Side-chain replacements in a minibinder against a bacterial transcriptional regulator

The target was a transcriptional regulator from Microbacteriaceae, possibly a single domain of it.

Target sequence: MAEAAFDELIHAPARLRICGILRRVDQIDFTVLRDTLGIADASLSKHLRALADTGYVSSRKASSAGRTDRRQLTWLTLTPTGRRAFDGHVAALAEIAGEASPQGEAPTGASISAGPVP

Starting binder sequence: SLSLSKYIELIMPRIGTIKAKKEGVQLIIIANLDTEDPNKWRLFFSEDNKVEKIDFDAKSDKEAIKKGKELVKKKFPDDYEVDGLTLRLPQ

Co-folded model of the target and the binder:
Amino acid sequence: MAEAAFDELIHAPARLRICGILRRVDQIDFTVLRDTLGIADASLSKHLRALADTGYVSSRKASSAGRTDRRQLTWLTLTPTGRRAFDGHVAALAEIAGEASPQGEAPTGASISAGPVP
Amino acid sequence: SLSLSKYIELIMPRIGTIKAKKEGVQLIIIANLDTEDPNKWRLFFSEDNKVEKIDFDAKSDKEAIKKGKELVKKKFPDDYEVDGLTLRLPQ
């Protein structure tokens, strides 16, 4: 479980949305992500570059099996490091908002001795 | 002020993935493309650097899954597996 840690890179509006979508899927195509966000290619590429440079996002090209033409997808994935950073950022937002983090809800840790407090 | 759960819904839309028959294909339905109408959904089909988009209405996640499967069977019959749809909800 990620500890709360505010992440300035993730907190930018576009990058927050990028990470939020990537957190929901195993992988997503660049064009689908771009169209979902409603932003230009160059804008998405810039944000993905920043996230990749920090090790939060990875990409790979893939084509239909046995094909050598120009049919390729750019698959985007939130790395294990990126997933932990995003979850930590969400936890930090919960602390700022004055809410208990869903992960930090100590039903298991604190209440192993007593069971969850409802 | 927004609760954390409402904030998460704004940045992490409801997404359903449909298992494709072949590699290099992505099939996804995504909700909340229009914040004024929460019943709007979009099916994405992506292959060969091309993306096709089909908008549809669904009043529930269950209906969205059903309509998404129907659209895939009708429009992309060679790319769909029967048991491949998983809907992921915001936290």
């Amino acid at each position: 479980m990620a500890e709360a840690a505010f992440d300035e890179l993730i907190h930018a509006p576009a990058r927050l949305r990028i990470c939020g979508i990537l957190r929901r899927v195993d992988q997503i195509d660049f064009t689908v992500l771009r169209d979902t966000l409603g932003i230009a290619d160059a804008s998405l590429s810039k944000h993905l570059r920043a996230l990749a440079d920090t090790g939060y996002v990875s990409s790979r090209k893939a084509s239909s099996a046995g094909r050598t033409d120009r049919r390729q997808l750019t698959w985007l994935t939130l790395t294990p490091t990126g997933r932990r950073a995003f979850d930590g950022h969400v936890a930090a937002l919960a602390e700022i908002a004055g809410e208990a983090s869903p992960q930090g809800e100590a039903p298991t840790g604190a209440s192993i001795s007593a069971g969850p407090v409802p | 002020s927004l609760s954390l759960s409402k904030y998460i819904e704004l940045i992490m839309p409801r997404i359903g993935t449909i298992k494709a028959k072949k590699e290099g294909v992505q099939l996804i339905i995504i909700a909340n493309l229009d914040t004024e109408d929460p019943n709007k959904w979009r099916l994405f089909f992506s292959e060969d650097n091309k993306v096709e988009k089909i908008d549809f209405d669904a009043k529930s996640d269950k209906e969205a899954i059903k309509k998404g499967k129907e659209l895939v069977k009708k429009k992309f019959p060679d790319d769909y597996e029967v048991d491949g749809l998983t809907l992921r909800l915001p936290q």

All structures and changes in binding described here were predicted by computer, and none was measured in the laboratory.

E23V/R88Q in the binder was expected to lower affinity relative to the parent, the best design so far and at this point the starting one. Binder loop residue R88 had lain against target R24 and formed a salt bridge with target D26. Glutamine kept the first contact but, being uncharged, lost the bridge. V23 gave up the faint contact of E23 with target S64 and A65, so either replacement could have contributed.

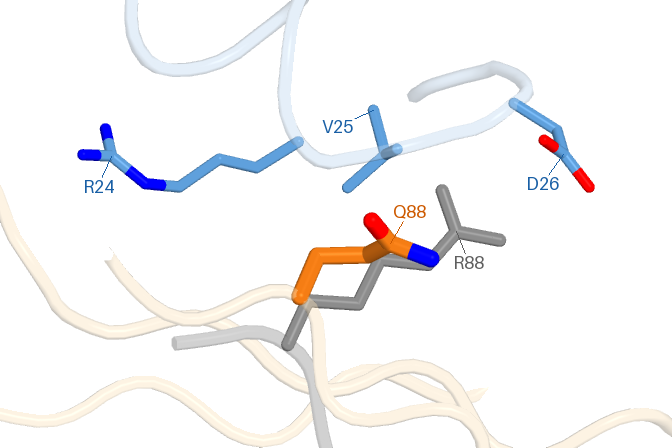
R88Q beside target R24, V25 and D26, with the old side chain gray, the new one orange and target residues blue. In every panel, a dashed line is a polar contact in that particular model; the text counts only contacts that most of the models share.

Within the same parent, the Y7V/F44S change decreased predicted affinity. Y7, in the binder's first helix, had rested on target L16, while F44, in its third strand, had covered target V32 and D35. Neither smaller side chain kept a steady contact. Neighboring residues gained some packing, apparently too little to make up for the missing aromatic rings.

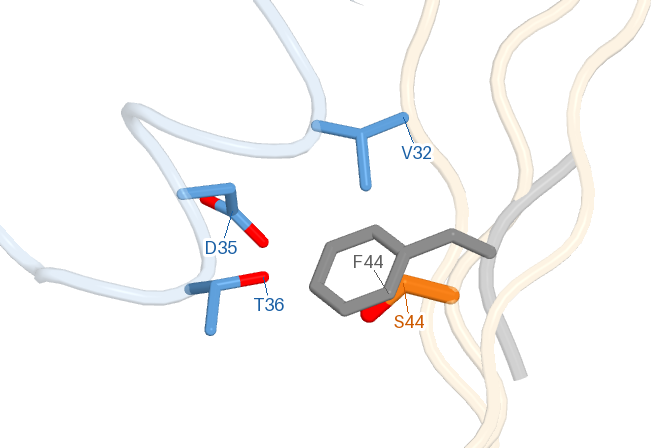
F44S with target V32, D35 and T36.

The variant carrying I15L/Q26V fell far short of the parent in predicted binding. In the parent's first strand, I15 met target R24 and V25. In its second, Q26 hydrogen-bonded to the backbone of target Q27 and D29 and lay against target I28 and W75. Valine cannot make those side-chain hydrogen bonds, and leucine branches differently from isoleucine, but the variant could not be placed reliably on the target, leaving the cause uncertain.

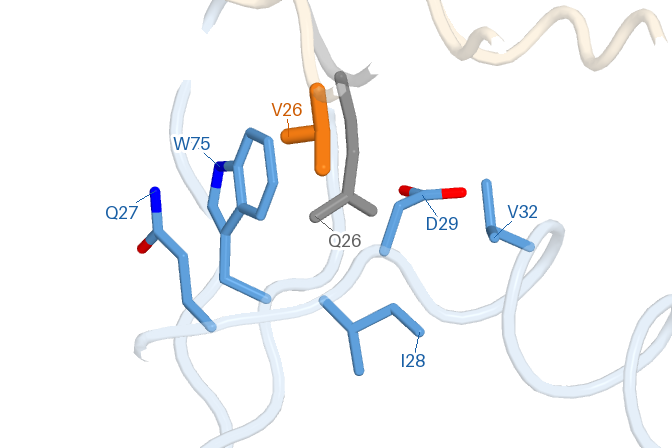
Q26V with target Q27, I28, D29, V32 and W75.

T17I/S46D was expected to weaken binding greatly and likewise gave no dependable model of the complex. Binder T17, in the first strand, had only grazed target V25, whereas S46, in the third, had hydrogen-bonded to target D29. An aspartate here would put like charges together, a plausible explanation, although T17I was not tested separately.

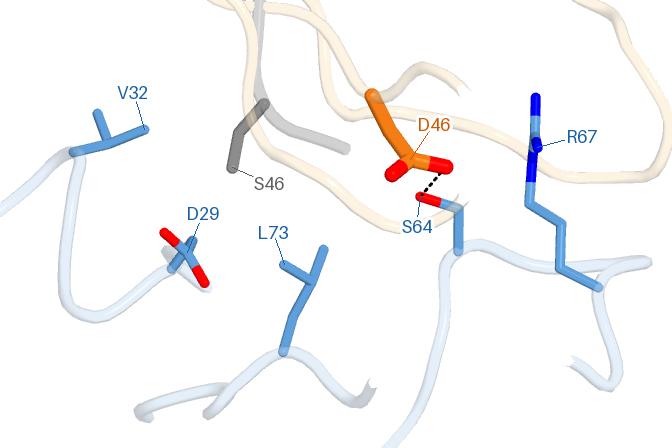
S46D with target D29, V32, S64, R67 and L73.

The K22Q/L33E change reduced predicted affinity. Binder loop position 22 had no steady target contact before or after. At loop position 33, leucine's packing against target T36 gave way to a salt bridge between glutamate and target R17. The new charge pair may not have repaid the loss of nonpolar contact.

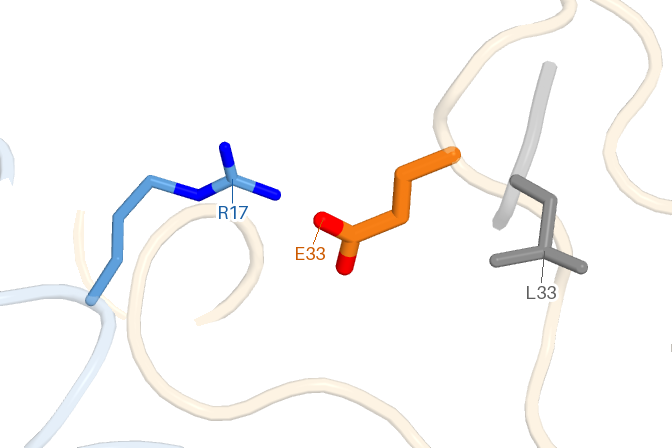
L33E near target R17, with the old binder laid onto the new pose.

The binder with V25I/Q91H roughly matched the parent in predicted binding and was not carried forward. Both loop positions were peripheral. I25 brushed target W75, as valine had brushed L73 and W75, and H91 lost glutamine's marginal contact with target R24. Backbone hydrogen bonds appeared between that arginine and binder M12, P13 and R88, without evident benefit.

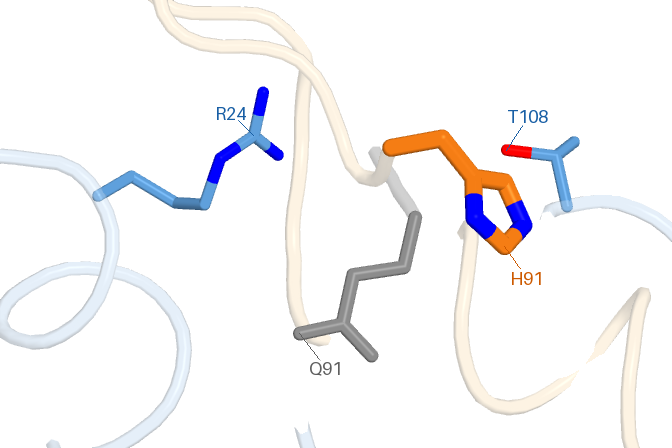
Q91H with target R24 and T108.

M12W/I30Q was expected to lower affinity sharply. Binder M12, in the loop after the first helix, had fitted against target G20, R23, R24 and F86. Tryptophan met R24 and V90 instead, and the binder shifted on the target. In the second strand, Q30 barely reached target T36, against which isoleucine had packed. The bulky ring, the loss of a nonpolar strand residue, or both may have disturbed the fit.

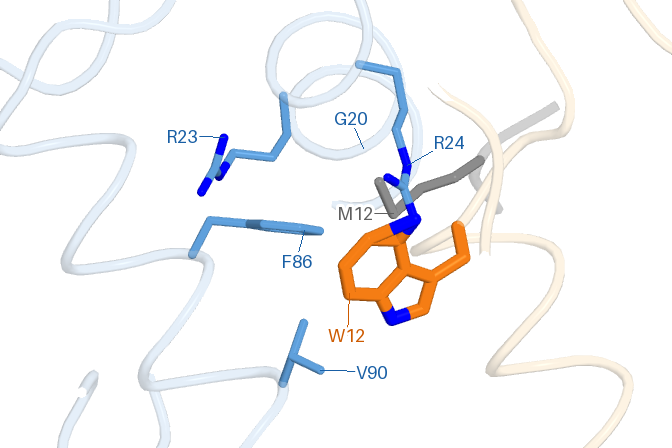
M12W with target G20, R23, R24, F86 and V90.

The P13K/E23R change caused a large drop in predicted affinity, and no trustworthy binding position emerged. Binder P13 had sat against target I21, while E23 lay at the margin. Lysine removed a compact ring that restrains the loop backbone, and both replacements added positive charge, which might be unwelcome near the target's several arginines.

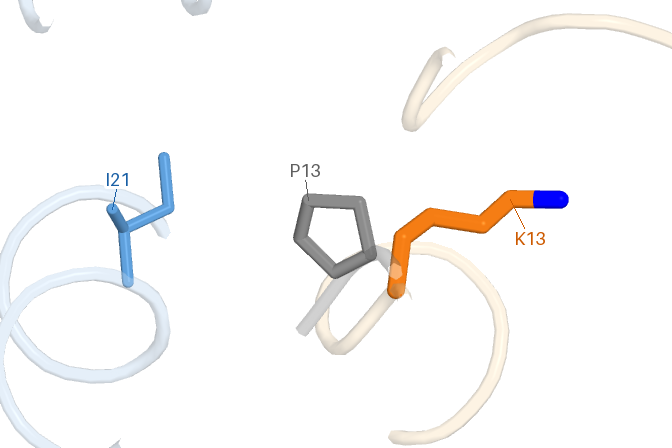
P13K with target I21.

The variant carrying D48N alone underperformed the parent in predicted binding. This binder loop residue had made glancing contact with target S64, R71 and L73, and asparagine retained only S64 and L73. Since the two side chains are nearly the same size, a lost attraction between aspartate and R71 was a reasonable inference.

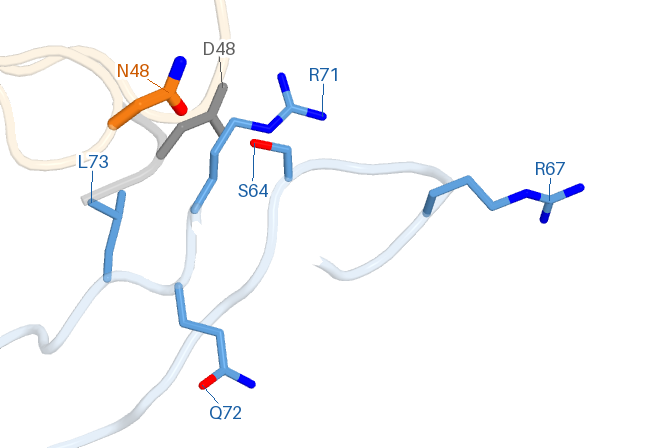
D48N with target S64, R67, R71, Q72 and L73.

V51A was expected to weaken binding. In the binder's fourth strand, valine had packed against target T31, whereas alanine made no steady contact. The salt bridge from binder K53 to target D35 also disappeared, suggesting that valine helped to seat this strand as well as supplying contact of its own.

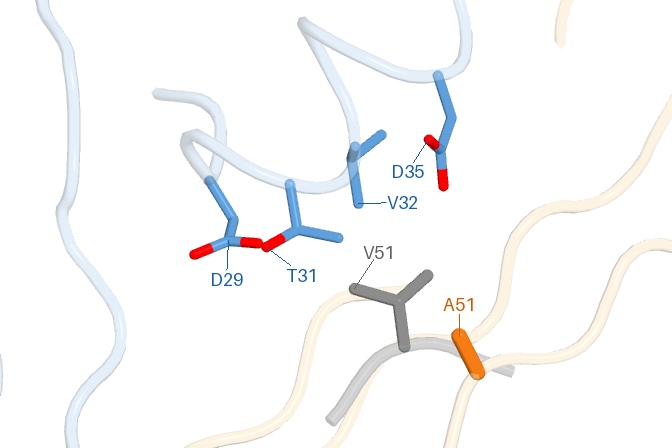
V51A with target D29, T31, V32 and D35.

The Q26E/F44D change decreased predicted affinity severely and left the binder without a reliable placement. Glutamate lacks the amide with which binder Q26 could donate hydrogen bonds to the target backbone, and aspartate replaced the ring that had covered target V32 and D35. Each also introduced negative charge near a target aspartate, D29 or D35, so repulsion may have added to the loss.

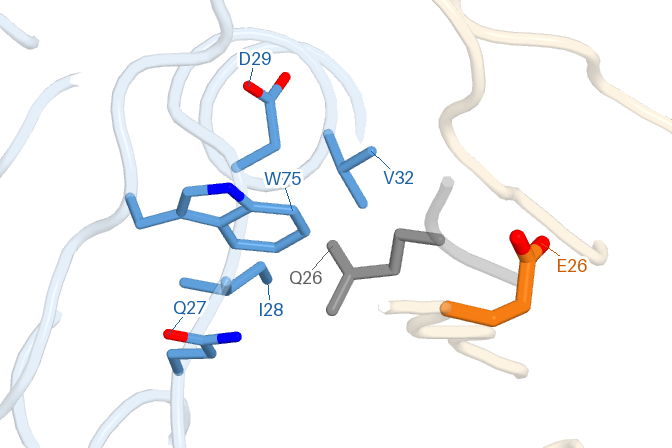
Q26E with target Q27, I28, D29, V32 and W75.

The binder carrying I15W fell far below the parent in predicted binding, again without a credible complex. This single replacement showed how sensitive position 15 was. The space beside target R24 and V25 probably suited the compact, beta-branched isoleucine and could not accommodate an indole ring. A close requirement for shape would also fit the earlier result with leucine.

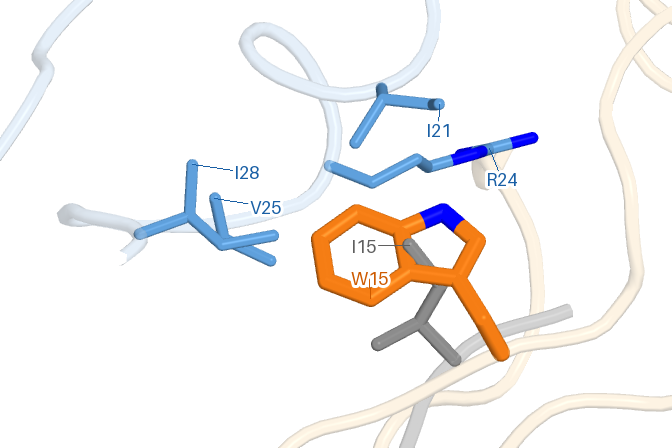
I15W near target I21, R24, V25 and I28, with the variant laid onto the earlier design's pose.

Q26N/R88K was expected to lower affinity. The shorter N26 lay against target L73 and W75 but made none of glutamine's backbone hydrogen bonds. K88 kept its charge yet lost the bridge to target D26 and only skimmed R24. The binder shifted, and its Y7 and M12 lost contact with target L16 and F86, respectively. Reach and geometry therefore seemed to matter even when the chemistry was conserved.

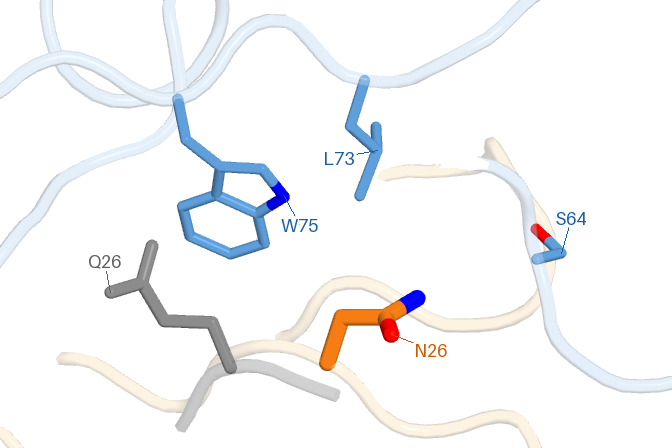
Q26N near target S64, L73 and W75, with the old binder laid onto the new pose.

The L27Q change increased predicted affinity, and this variant became the parent. Leucine, in the binder's second strand, had made no steady target contact. Glutamine hydrogen-bonded to the backbone of the target's own Q27 and rested against target W75. The binder shifted, and its Q26 gave up its backbone hydrogen bonds and its contact with target I28. Meanwhile, binder I11 gained a backbone hydrogen bond with target R17, and binder M12 and I29 met target L16 and I28, respectively. The new amide appeared to take over the anchoring role of its neighbor in a more favorable arrangement.

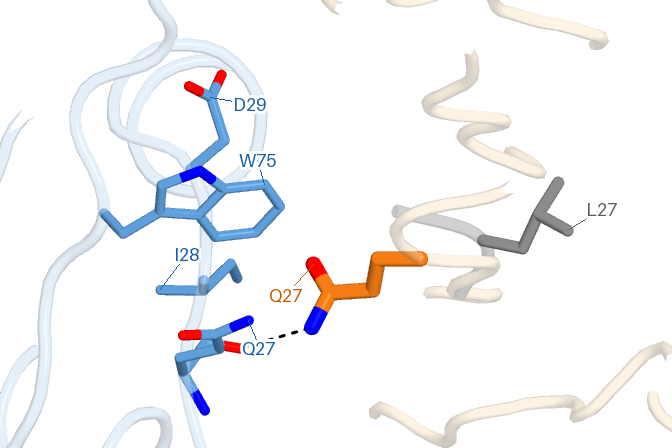
L27Q with target Q27, I28, D29 and W75.

The variant carrying L33I/R88N outperformed this new parent in predicted binding and replaced it. Binder position 33 traded a faint contact with target D35 for one with T36. R88, which by now had no salt bridge to lose, had lain against target R24, and asparagine only brushed it. These local contacts did not explain the gain. It may have come from the binder's first helix, where Y7 gained target H11 and L10 gained target P13 and L16, although binder I11 and M12 lost some contacts.

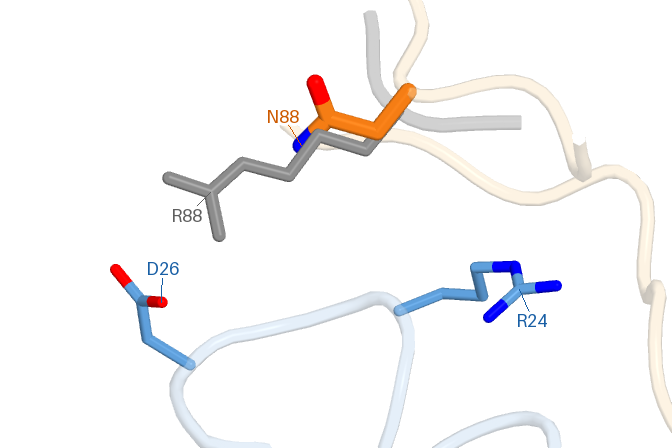
R88N with target R24 and D26.

N88D was expected to leave affinity essentially intact, so N88 was retained. Aspartate, like asparagine, made only slight contact with target R24. An opposite charge near that arginine brought no apparent advantage, perhaps because the two were too loosely associated.

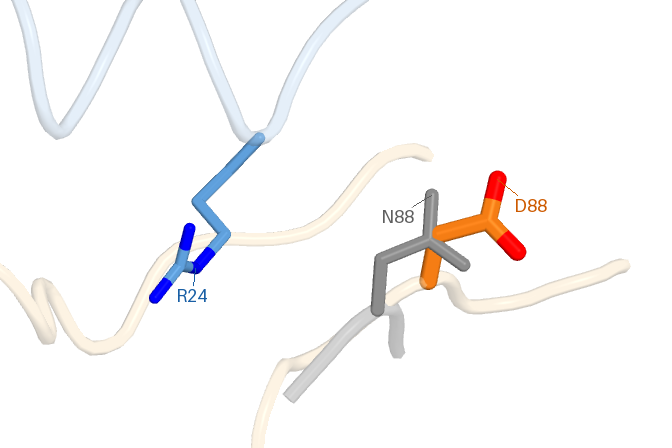
N88D with target R24.

The T35S/F44M change greatly decreased predicted affinity. Binder loop residue 35 lost a slight contact with target R17, and M44 kept target V32 but no longer covered D35. The binder shifted and, despite gains at L4 and M12, lost the helix contacts recently acquired by Y7 and L10. As with serine and aspartate at position 44, the result suggested a need for the broad aromatic face, though F44 was never replaced alone.

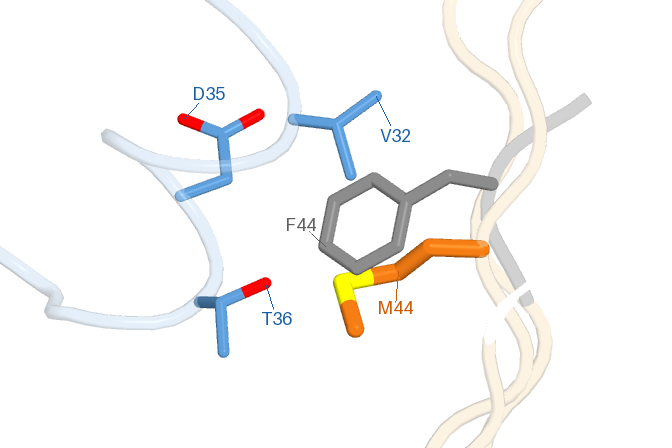
F44M with target V32, D35 and T36.

The binder carrying M12H/L87T surpassed the parent in predicted binding and was carried forward. In this parent, M12 only grazed target R24, whereas histidine, smaller than the tryptophan tried earlier and able to accept a hydrogen bond, formed one with it. Binder loop position 87 had no steady target contact as either residue. The hydrogen bond was the likelier source of the gain, but an indirect effect of T87 could not be excluded.

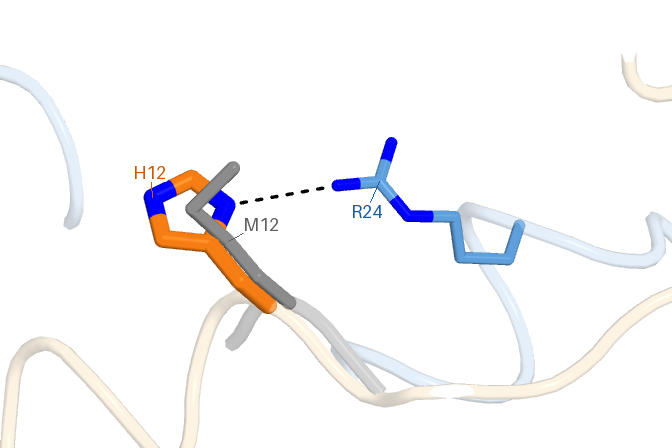
M12H with target R24.

This last variant was the best overall. It combined M12H, L27Q, L33I, L87T and R88N, gave a confidently modelled interface, and was predicted to bind far better than the starting design.

Final binder sequence: SLSLSKYIELIHPRIGTIKAKKEGVQQIIIANIDTEDPNKWRLFFSEDNKVEKIDFDAKSDKEAIKKGKELVKKKFPDDYEVDGLTTNLPQ

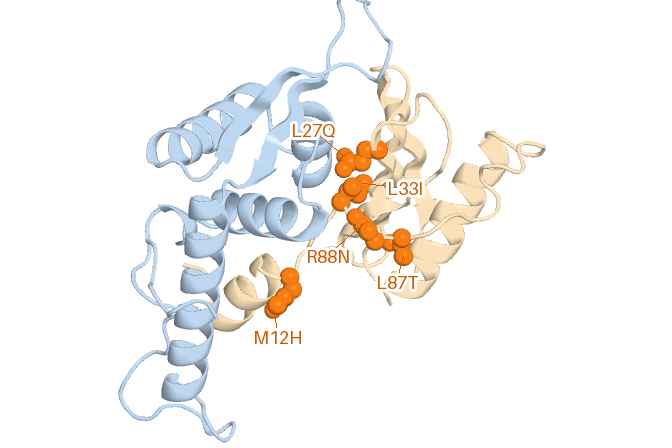
The whole final complex, with the target pale blue, the binder pale orange and the side chains that differ from the start as orange spheres.

Taken together, the predictions favored a binder that covered the target's helices with nonpolar side chains and added well-placed hydrogen bonds. Binder L4, Y7, L10 and I11 supplied aliphatic and aromatic surface to the target region that includes P13, L16, F86, V90 and I96. Around target R24, the preferred binder residues were a hydrogen-bonding histidine at 12 and compact, nonpolar P13 and I15. Glutamines at binder positions 26 and 27 lay against target W75, with the latter bonding to the target backbone. Binder I29, aromatic F44 and branched V51 gathered around target V32, while binder K53 paired with target D35. Binder N49, never varied, hydrogen-bonded to the target loop around S63 and D69, and aspartate was preferred to asparagine at neighboring position 48.

The predictions argued most directly against a bulky ring at binder position 15 and a smaller side chain at 51. On the less certain evidence of paired replacements, they also disfavored removing the rings at 7, 13 and 44, shortening Q26, placing tryptophan at 12, and putting acidic residues opposite target D29 or D35.